Designing an antibody against a bacterial cupin domain

A tryptophan is the most distinctive residue of this site, lying among beta strands bordered by polar loops. The target is a bacterial quercetin 2,3-dioxygenase C-terminal cupin domain-containing protein, possibly just one domain of it, and the binder is an antibody Fv. Every structure and every verdict on binding here comes from calculation, not experiment.

Target sequence: MRLLGSRDGRDGSISIHQDVNLYTAVLQEGETVSHALADKRVAWLQVVRGAVHLNDQMLTAGDGAAIAQESQITLQGASNDSEVLLFNMAA

Starting design: VH: EVQLVESGGGVVQPGRSLRLSCAASGFDFSYASMHWVRQAPGKGLEWVAVIRGLTDRKYYADSVKGRFTISRDNSKSTLYLQMNNLRAEDTAVYYCARLPGYYAIFKNGKSVQNDYWGQGTLVTVSS VL: QSVLTQPPSVSAAPGQKVTISCSGSSSNIGRLFVSWYQQLPGTAPKLLIYDNNNRASGIPDRFSGSKSGTSATLGITGLQTGDEADYYCGTADVSLNGYVFGGGTKLTVL

The two are predicted to dock like this:
Amino acid sequence: MRLLGSRDGRDGSISIHQDVNLYTAVLQEGETVSHALADKRVAWLQVVRGAVHLNDQMLTAGDGAAIAQESQITLQGASNDSEVLLFNMAA
Amino acid sequence: EVQLVESGGGVVQPGRSLRLSCAASGFDFSYASMHWVRQAPGKGLEWVAVIRGLTDRKYYADSVKGRFTISRDNSKSTLYLQMNNLRAEDTAVYYCARLPGYYAIFKNGKSVQNDYWGQGTLVTVSS
Amino acid sequence: QSVLTQPPSVSAAPGQKVTISCSGSSSNIGRLFVSWYQQLPGTAPKLLIYDNNNRASGIPDRFSGSKSGTSATLGITGLQTGDEADYYCGTADVSLNGYVFGGGTKLTVL
């Protein structure tokens, strides 16, 4: 996933004045991406367009998920050009 | 409408085997994590096993490991529990259930209920 | 023994309020989403509360849920005789890779 925003503006991301790292991905059908979720962090996944599988759950555009503590978040595209945002936040 | 209908319960002797089935409808069965939960007479709920959606990873309660096998047939939308070497303490009503995992799902900004149960099927293990 | 701890019984008069506690750990309630179930005699469990504090479809607003730390609470106000039932908390557990329940609480409406 690509970093779009962070607290310190690192790696070309936009500076966000909260403890949040904002990521994006665009997935083709069947394509997978993984994101490591460190201890004491939580995530919000937002589907912008298309559809993705979040492990065993399918989400479509407009849907989201609150992700409790899990060491790795795995997404798989369920349609072409599926776009998501992931907010990695302090717990 | 989500429906879960268990069958295959009955009276069996200790050491014998029994296979439970759960017919599912009203949701995309292959993506769902499916569970068996049991309740002995006069006792509380006890989780038995899960088969995870997509991956078919299987996990069991310690009390049934090595004796029970959870499986499914996605083409028939049917969940199974193969119970081998049955014991008196396995006597219970067995429920097929779709239970929440590690995520809370939101559609149109609202949390979505993802917790559904069948009516149960009675298994009696008796001499 | 149940993984989640509930009081074995609670009671209150019609119209009063009762709370039912559920105590767990960081591998379940502390990290994950809590459900509450009502079980009337001879029936399957019925979902009351999911995702800590959301009422299931058709559940009146006198039922409520909350979570703090590794503990969860079911609240019932305006008690009715039809509320006499067993109540269970449940949640996933990351250490067991499965689901866990409380031991159940019998509610008596006197």

Numbering runs sequentially along each chain and follows no antibody scheme. Binder residues carry VH or VL, and all others belong to the target. At the start, CDR-H3 pairs its backbone with Gly64, Ala66 and Ala68, CDR-H1 meets His53 and Asp56, and CDR-L1 lies near Gln69. Each design modifies the working design, meaning the best so far.

1. Problem: What does VL F33S do in CDR-L1? Solution: It is predicted to diminish binding. VL Phe33 rests against Ala66 and Ala68, whereas serine makes no lasting contact. The ring probably covers these small nonpolar side chains in a way that a short polar group cannot.

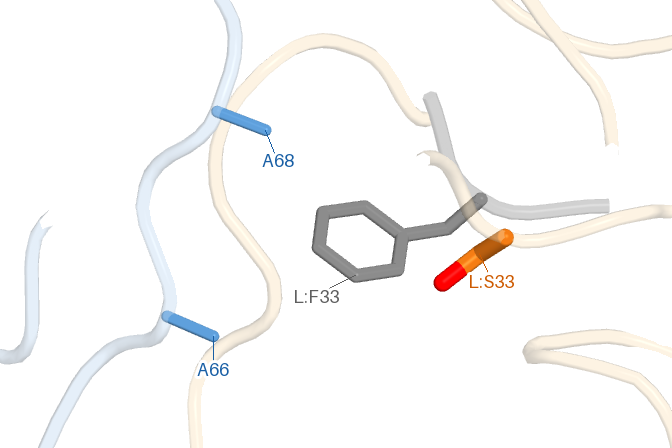
VL F33S beside Ala66 and Ala68, with the old side chain gray, the new one orange and target residues blue. The close-ups each come from a single predicted structure, whose polar contacts are dashed; the text counts only contacts that most of the models share.

2. Problem: How do VH Y31L, I105R and K107R fare with VL F33M? Solution: This is a far poorer predicted binder. Before the changes, VH Tyr31 hydrogen-bonds to His53, VH Ile105 touches Gln57 and Leu59, VH Lys107 forms a salt bridge with Asp63, and VL Phe33 covers Ala66 and Ala68. Afterward the antibody cannot be placed reliably, so the new contacts and the responsible change are unknown.

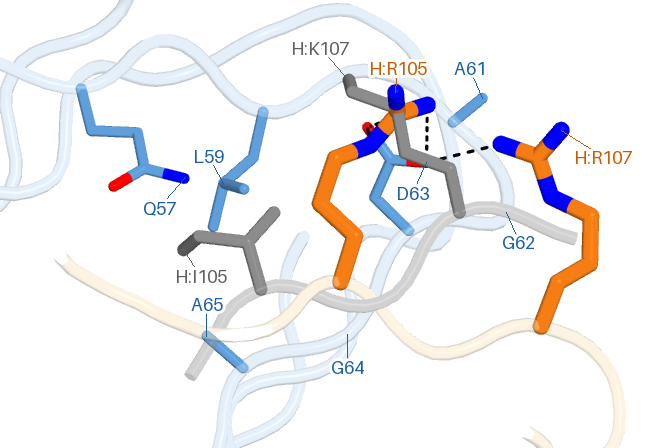
VH I105R and K107R near Gln57, Leu59 and Asp63.

3. Problem: What follows when VH Y102G removes a ring from CDR-H3? Solution: The change is predicted to boost binding. Tyrosine leans on Glu70, while glycine hydrogen-bonds to it through the backbone and keeps the pairing with Ala68. Nearby, VH Lys107 exchanges its Asp63 salt bridge for a hydrogen bond to Gln57. Less bulk may let the loop settle against the target. This becomes the working design.

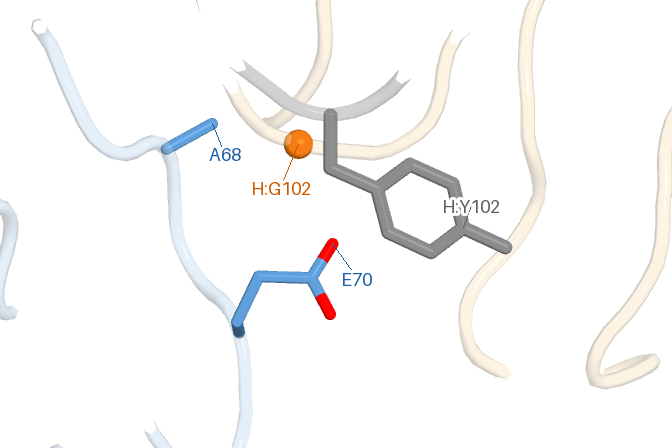
VH Y102G with Ala68 and Glu70.

4. Problem: What is the effect of VH Y31H with VL R31V and A92W? Solution: The predicted effect is negative. VH His31 retains tyrosine's contacts with His53, Asp56 and Gln76, adding Asn55 and a backbone bond to Asp56. VL Val31 still touches Gln69, but gives up arginine's hydrogen bond there and its salt bridge with Asp39. VL position 92, in CDR-L3, has no steady contact either way. The lost polar bonds may matter in this setting, though no change is isolated.

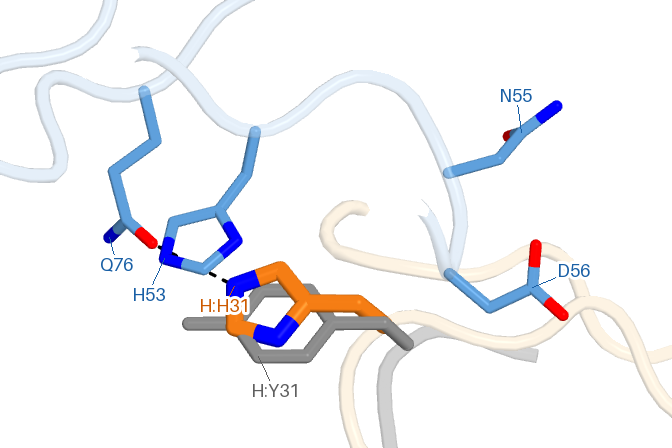
VH Y31H among His53, Asn55, Asp56 and Gln76.

5. Problem: Where do VH Y31F and Y103E with VL L32I lead? Solution: The design is predicted to bind much more weakly. VH Tyr103 lies across Leu54, Asn55 and Ile67, while glutamate bonds to Asn55 and touches Ile67 but leaves Leu54. VH Phe31 stays close to its neighbors without the Gln76 hydrogen bond, and VL position 32 remains peripheral. One plausible cost is putting a negative charge on a nonpolar patch near Glu70.

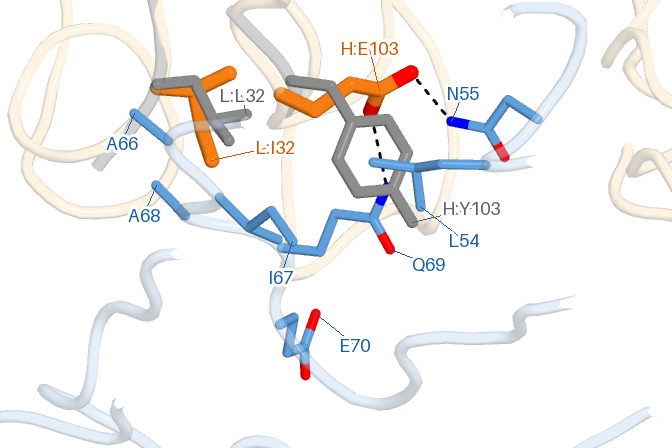
VH Y103E and VL L32I around Leu54, Asn55, Ile67, Ala68 and Glu70.

6. Problem: What happens when VH G102A adds a methyl group? Solution: Predicted binding is essentially unchanged. Alanine keeps the backbone pairing with Ala68 and loses the bond to Glu70. Small size therefore seems a better explanation for glycine's earlier gain than that particular bond. The working design keeps glycine.

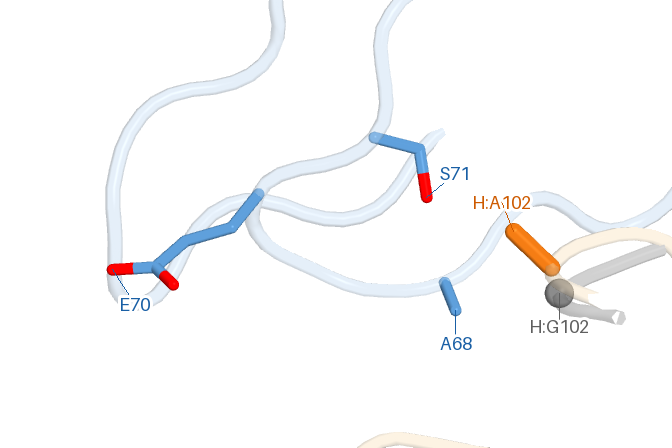
VH G102A next to Ala68, Glu70 and Ser71.

7. Problem: How does VH Y31D play out in CDR-H1? Solution: It gives a poorer predicted binder. Aspartate hydrogen-bonds to His53 and touches Asp56, but tyrosine's bond to Gln76 goes, as does the salt bridge from VH Arg98 to Asp56. Replacing a ring with an acid beside another acid probably suits this surface badly.

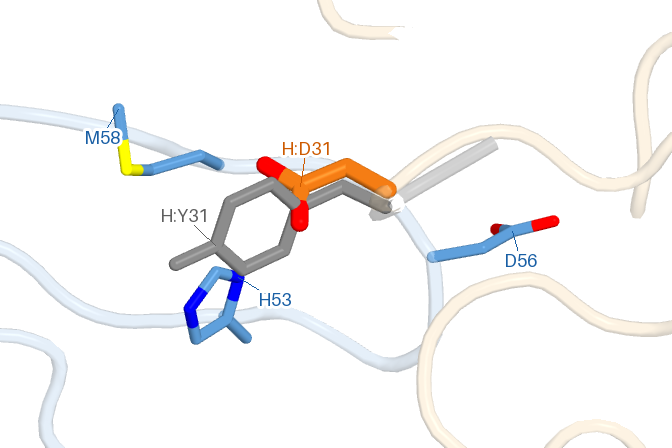
VH Y31D near His53, Asp56 and Met58, with the old binder laid onto the new pose.

8. Problem: What comes of VH Y31F and A104V with VL R31K and L32Y? Solution: Together they are predicted to diminish binding sharply. VH Phe31 again lacks the Gln76 bond, and VH Val104 keeps alanine's backbone pairing with Ala66. VL Lys31 and VL Tyr32 both touch Gln69, but arginine's bonds to Asp39 and Gln69 disappear. Lost polar bonds or a branched side chain crowding the paired strand could contribute, though the contacts hardly explain so large a drop.

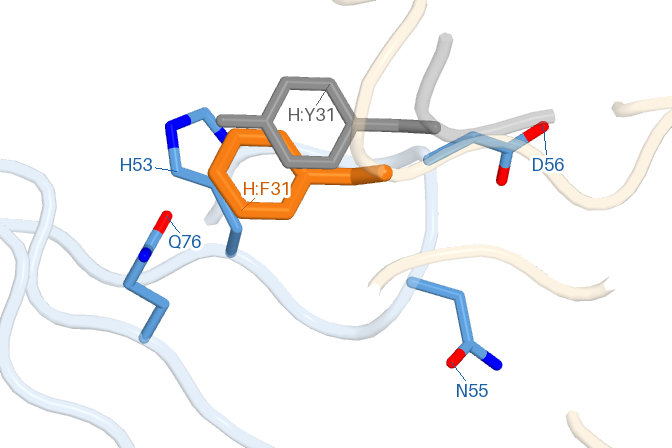
VH Y31F with His53, Asn55, Asp56 and Gln76.

9. Problem: And what about VH Y31P alone? Solution: The antibody is predicted to bind more weakly. Proline holds on to His53 but loses tyrosine's contacts with Asp56 and Gln76. Its compact ring presumably cannot span this surface, and it may also constrain the loop.

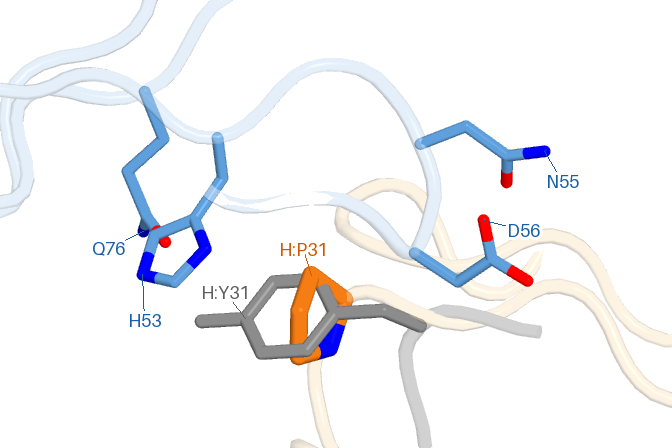
VH Y31P facing His53, Asn55, Asp56 and Gln76.

10. Problem: What results from VH Y31S, A32Y, R98N and Y103L? Solution: The predicted effect is strongly negative. VH Ser31 only grazes the target, and VH Tyr32 bonds to Gln57 where alanine touched Asp56. VH Asn98 cannot replace arginine's salt bridge with Asp56, while VH Leu103 keeps Leu54 and Ile67 but loses Asn55. Several contacts thin out at once, so the cost cannot be assigned to one.

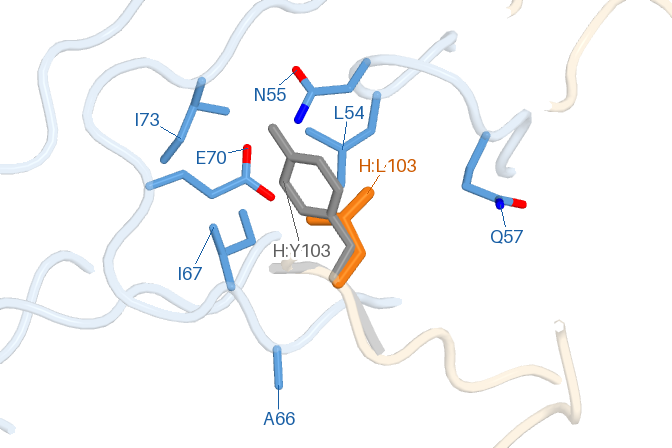
VH Y103L beside Leu54, Asn55, Ile67 and Glu70.

11. Problem: What does VH F106S do in CDR-H3? Solution: This single change yields a much poorer predicted binder. Serine preserves the backbone pairing with Gly64, but phenylalanine's contact with Trp44 vanishes. That points to the packing of one aromatic ring against another as a major anchor, for which backbone bonding is no substitute.

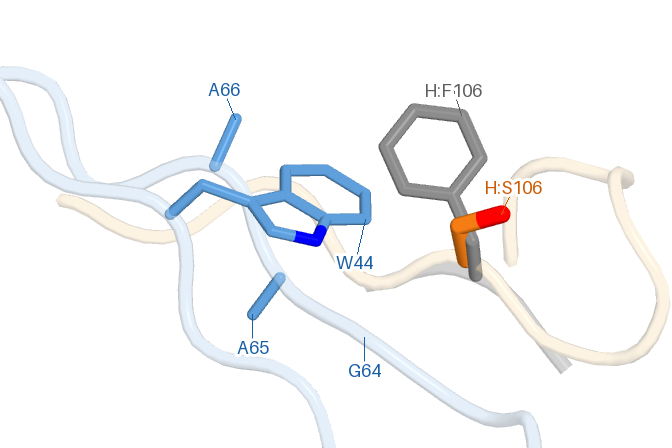
VH F106S with Trp44, Gly64, Ala65 and Ala66.

12. Problem: How does VH D28L affect the edge of CDR-H1? Solution: The predicted effect is neutral. Aspartate only brushes His53 and Asp56, whereas leucine sits against Asp56. The position seems to tolerate a nonpolar side chain, but the extra contact brings no clear gain, and the working design stands.

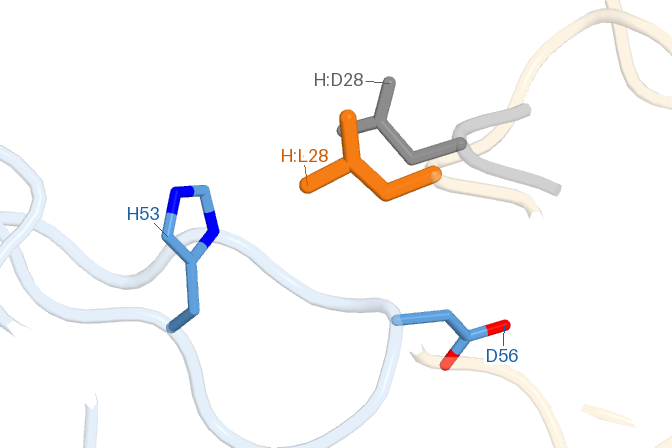
VH D28L near His53 and Asp56.

13. Problem: How do VH R98T, G102L and Y103W combine with VL V94T? Solution: They are predicted to diminish binding greatly. VH Thr98 loses the Asp56 salt bridge, and VH Leu102 pairs with Ala68 but drops the Glu70 bond. VH Trp103 adds Ile73 to tyrosine's contacts, and VL Thr94 makes firmer contact with Gln69. The missing charge or the added bulk in CDR-H3 may outweigh these gains.

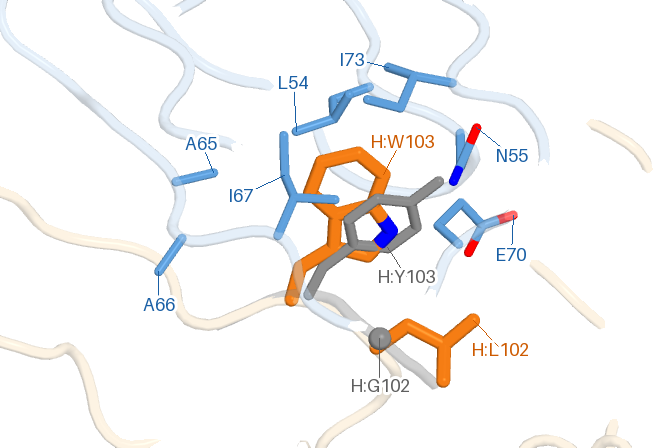
VH Y103W and G102L among Leu54, Asn55, Ile67, Glu70 and Ile73.

14. Problem: What happens with VH D28W, Y31H and A32Y plus VL R31V? Solution: The design is predicted to bind more tightly. The pose shifts, and VH Trp28 and VH Tyr32 both lie against Asn55 and Asp56, bonding to Asp56 through backbone and side chain respectively. VH His31 touches Asn55 in place of tyrosine's partners, and VL Val31 leaves Asp39 and Gln69 for Ala91. VH Ser33 gains bonds to Gln69 and Glu70, while VH Arg98 loses its salt bridge. Aromatic cover of the Asn55 and Asp56 loop may be the benefit, but the credit is shared. All four changes enter the working design, including two from design 4, which suggests that context matters.

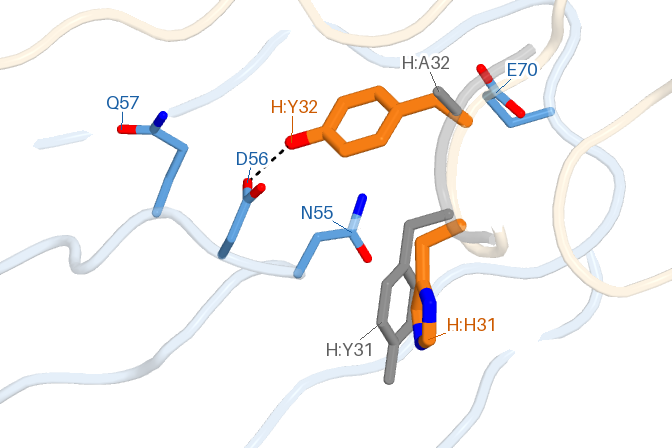
VH Y31H and A32Y near Asn55, Asp56, Gln57 and Glu70, with the old binder laid onto the new pose.

15. Problem: What follows from VH F27L, Y32F and G101R with VL L32F? Solution: The result is a far poorer predicted binder. Beforehand, VH Tyr32 hydrogen-bonds to Asp56, VH Gly101 pairs with the Gln69 backbone, and VH Phe27 and VL Leu32 only skim the target. Phenylalanine lacks the hydroxyl for the first bond, but no trustworthy pose emerges, so the cause remains open.

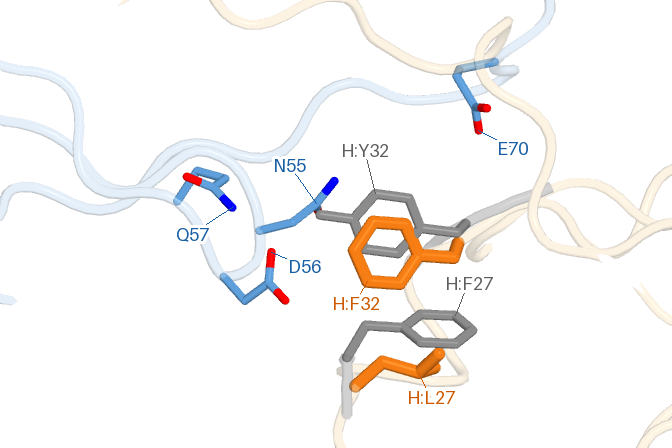
VH Y32F and F27L around Asn55, Asp56, Gln57 and Glu70.

16. Problem: What is the effect of VH Y32A and G101K with VL A92W? Solution: The combination is predicted to boost binding. VH position 32 returns to alanine and gives up Asn55 and Asp56. VH Lys101 bonds to the Gln69 backbone, as glycine did, and also lies along Glu70. VL Trp92 makes no lasting contact where alanine touched Gln69. Elsewhere, VH Arg52 gains a salt bridge with Glu70, and VH Trp28 trades Asn55 for His53. Positive charge around Glu70 is a plausible benefit, though untested alone and not enough to rescue design 15. This is the new working design.

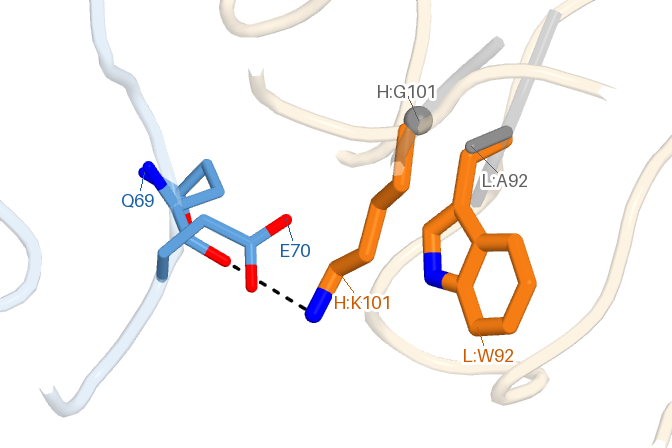
VH G101K and VL A92W with Gln69 and Glu70, the old binder laid onto the new pose.

17. Problem: What does VH Y103R do in this setting? Solution: Its predicted effect is negative. Arginine still touches Leu54, Asn55 and Ile67, and adds a hydrogen bond to Asn55 and a salt bridge with Glu70. However, VH Lys101 and VH Gly102 lose their Glu70 contacts. Arginine may compete with its neighbors while covering the nonpolar patch less well than a flat ring.

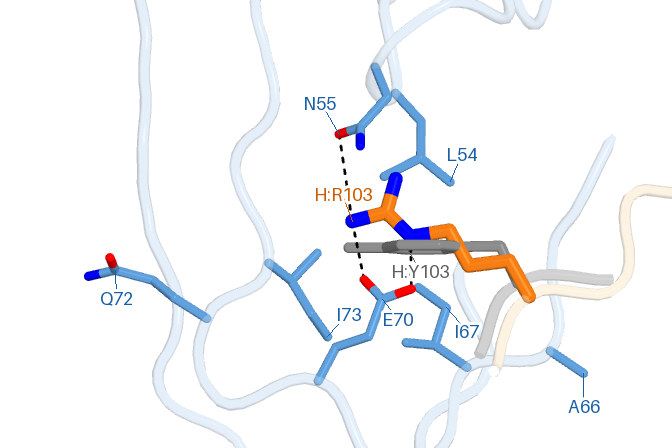
VH Y103R among Leu54, Asn55, Ile67 and Glu70.

Design 16 is the best overall and a far better predicted binder than the start, with a confidently modelled interface. It carries VH D28W, Y31H, G101K and Y102G, with VL R31V and A92W.

Final design: VH: EVQLVESGGGVVQPGRSLRLSCAASGFWFSHASMHWVRQAPGKGLEWVAVIRGLTDRKYYADSVKGRFTISRDNSKSTLYLQMNNLRAEDTAVYYCARLPKGYAIFKNGKSVQNDYWGQGTLVTVSS VL: QSVLTQPPSVSAAPGQKVTISCSGSSSNIGVLFVSWYQQLPGTAPKLLIYDNNNRASGIPDRFSGSKSGTSATLGITGLQTGDEADYYCGTWDVSLNGYVFGGGTKLTVL

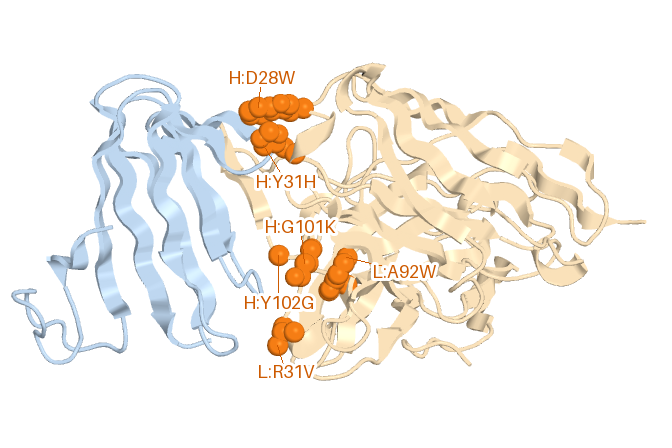
The final complex, with the target pale blue, the binder pale orange and side chains that differ from the start as orange spheres.

For this target, the predictions favor a CDR-H3 whose backbone pairs with Gly64, Ala66 and Ala68. Its clearest side-chain needs are phenylalanine at VH 106 against Trp44, tyrosine at VH 103 over Leu54, Asn55 and Ile67, and glycine or alanine at VH 102. Phenylalanine at VL 33 adds cover for Ala66.

With less certainty, since the evidence comes from combined changes, they favor aromatic rings at VH 28 and VH 31 around His53, Asn55 and Asp56, and positive side chains by the target's acids: VH Arg98 at Asp56, and VH Arg52 and VH Lys101 at Glu70. They disfavor serine in place of either anchoring phenylalanine, a charge at VH 103, bulk at VH 102, and aspartate or proline at VH 31.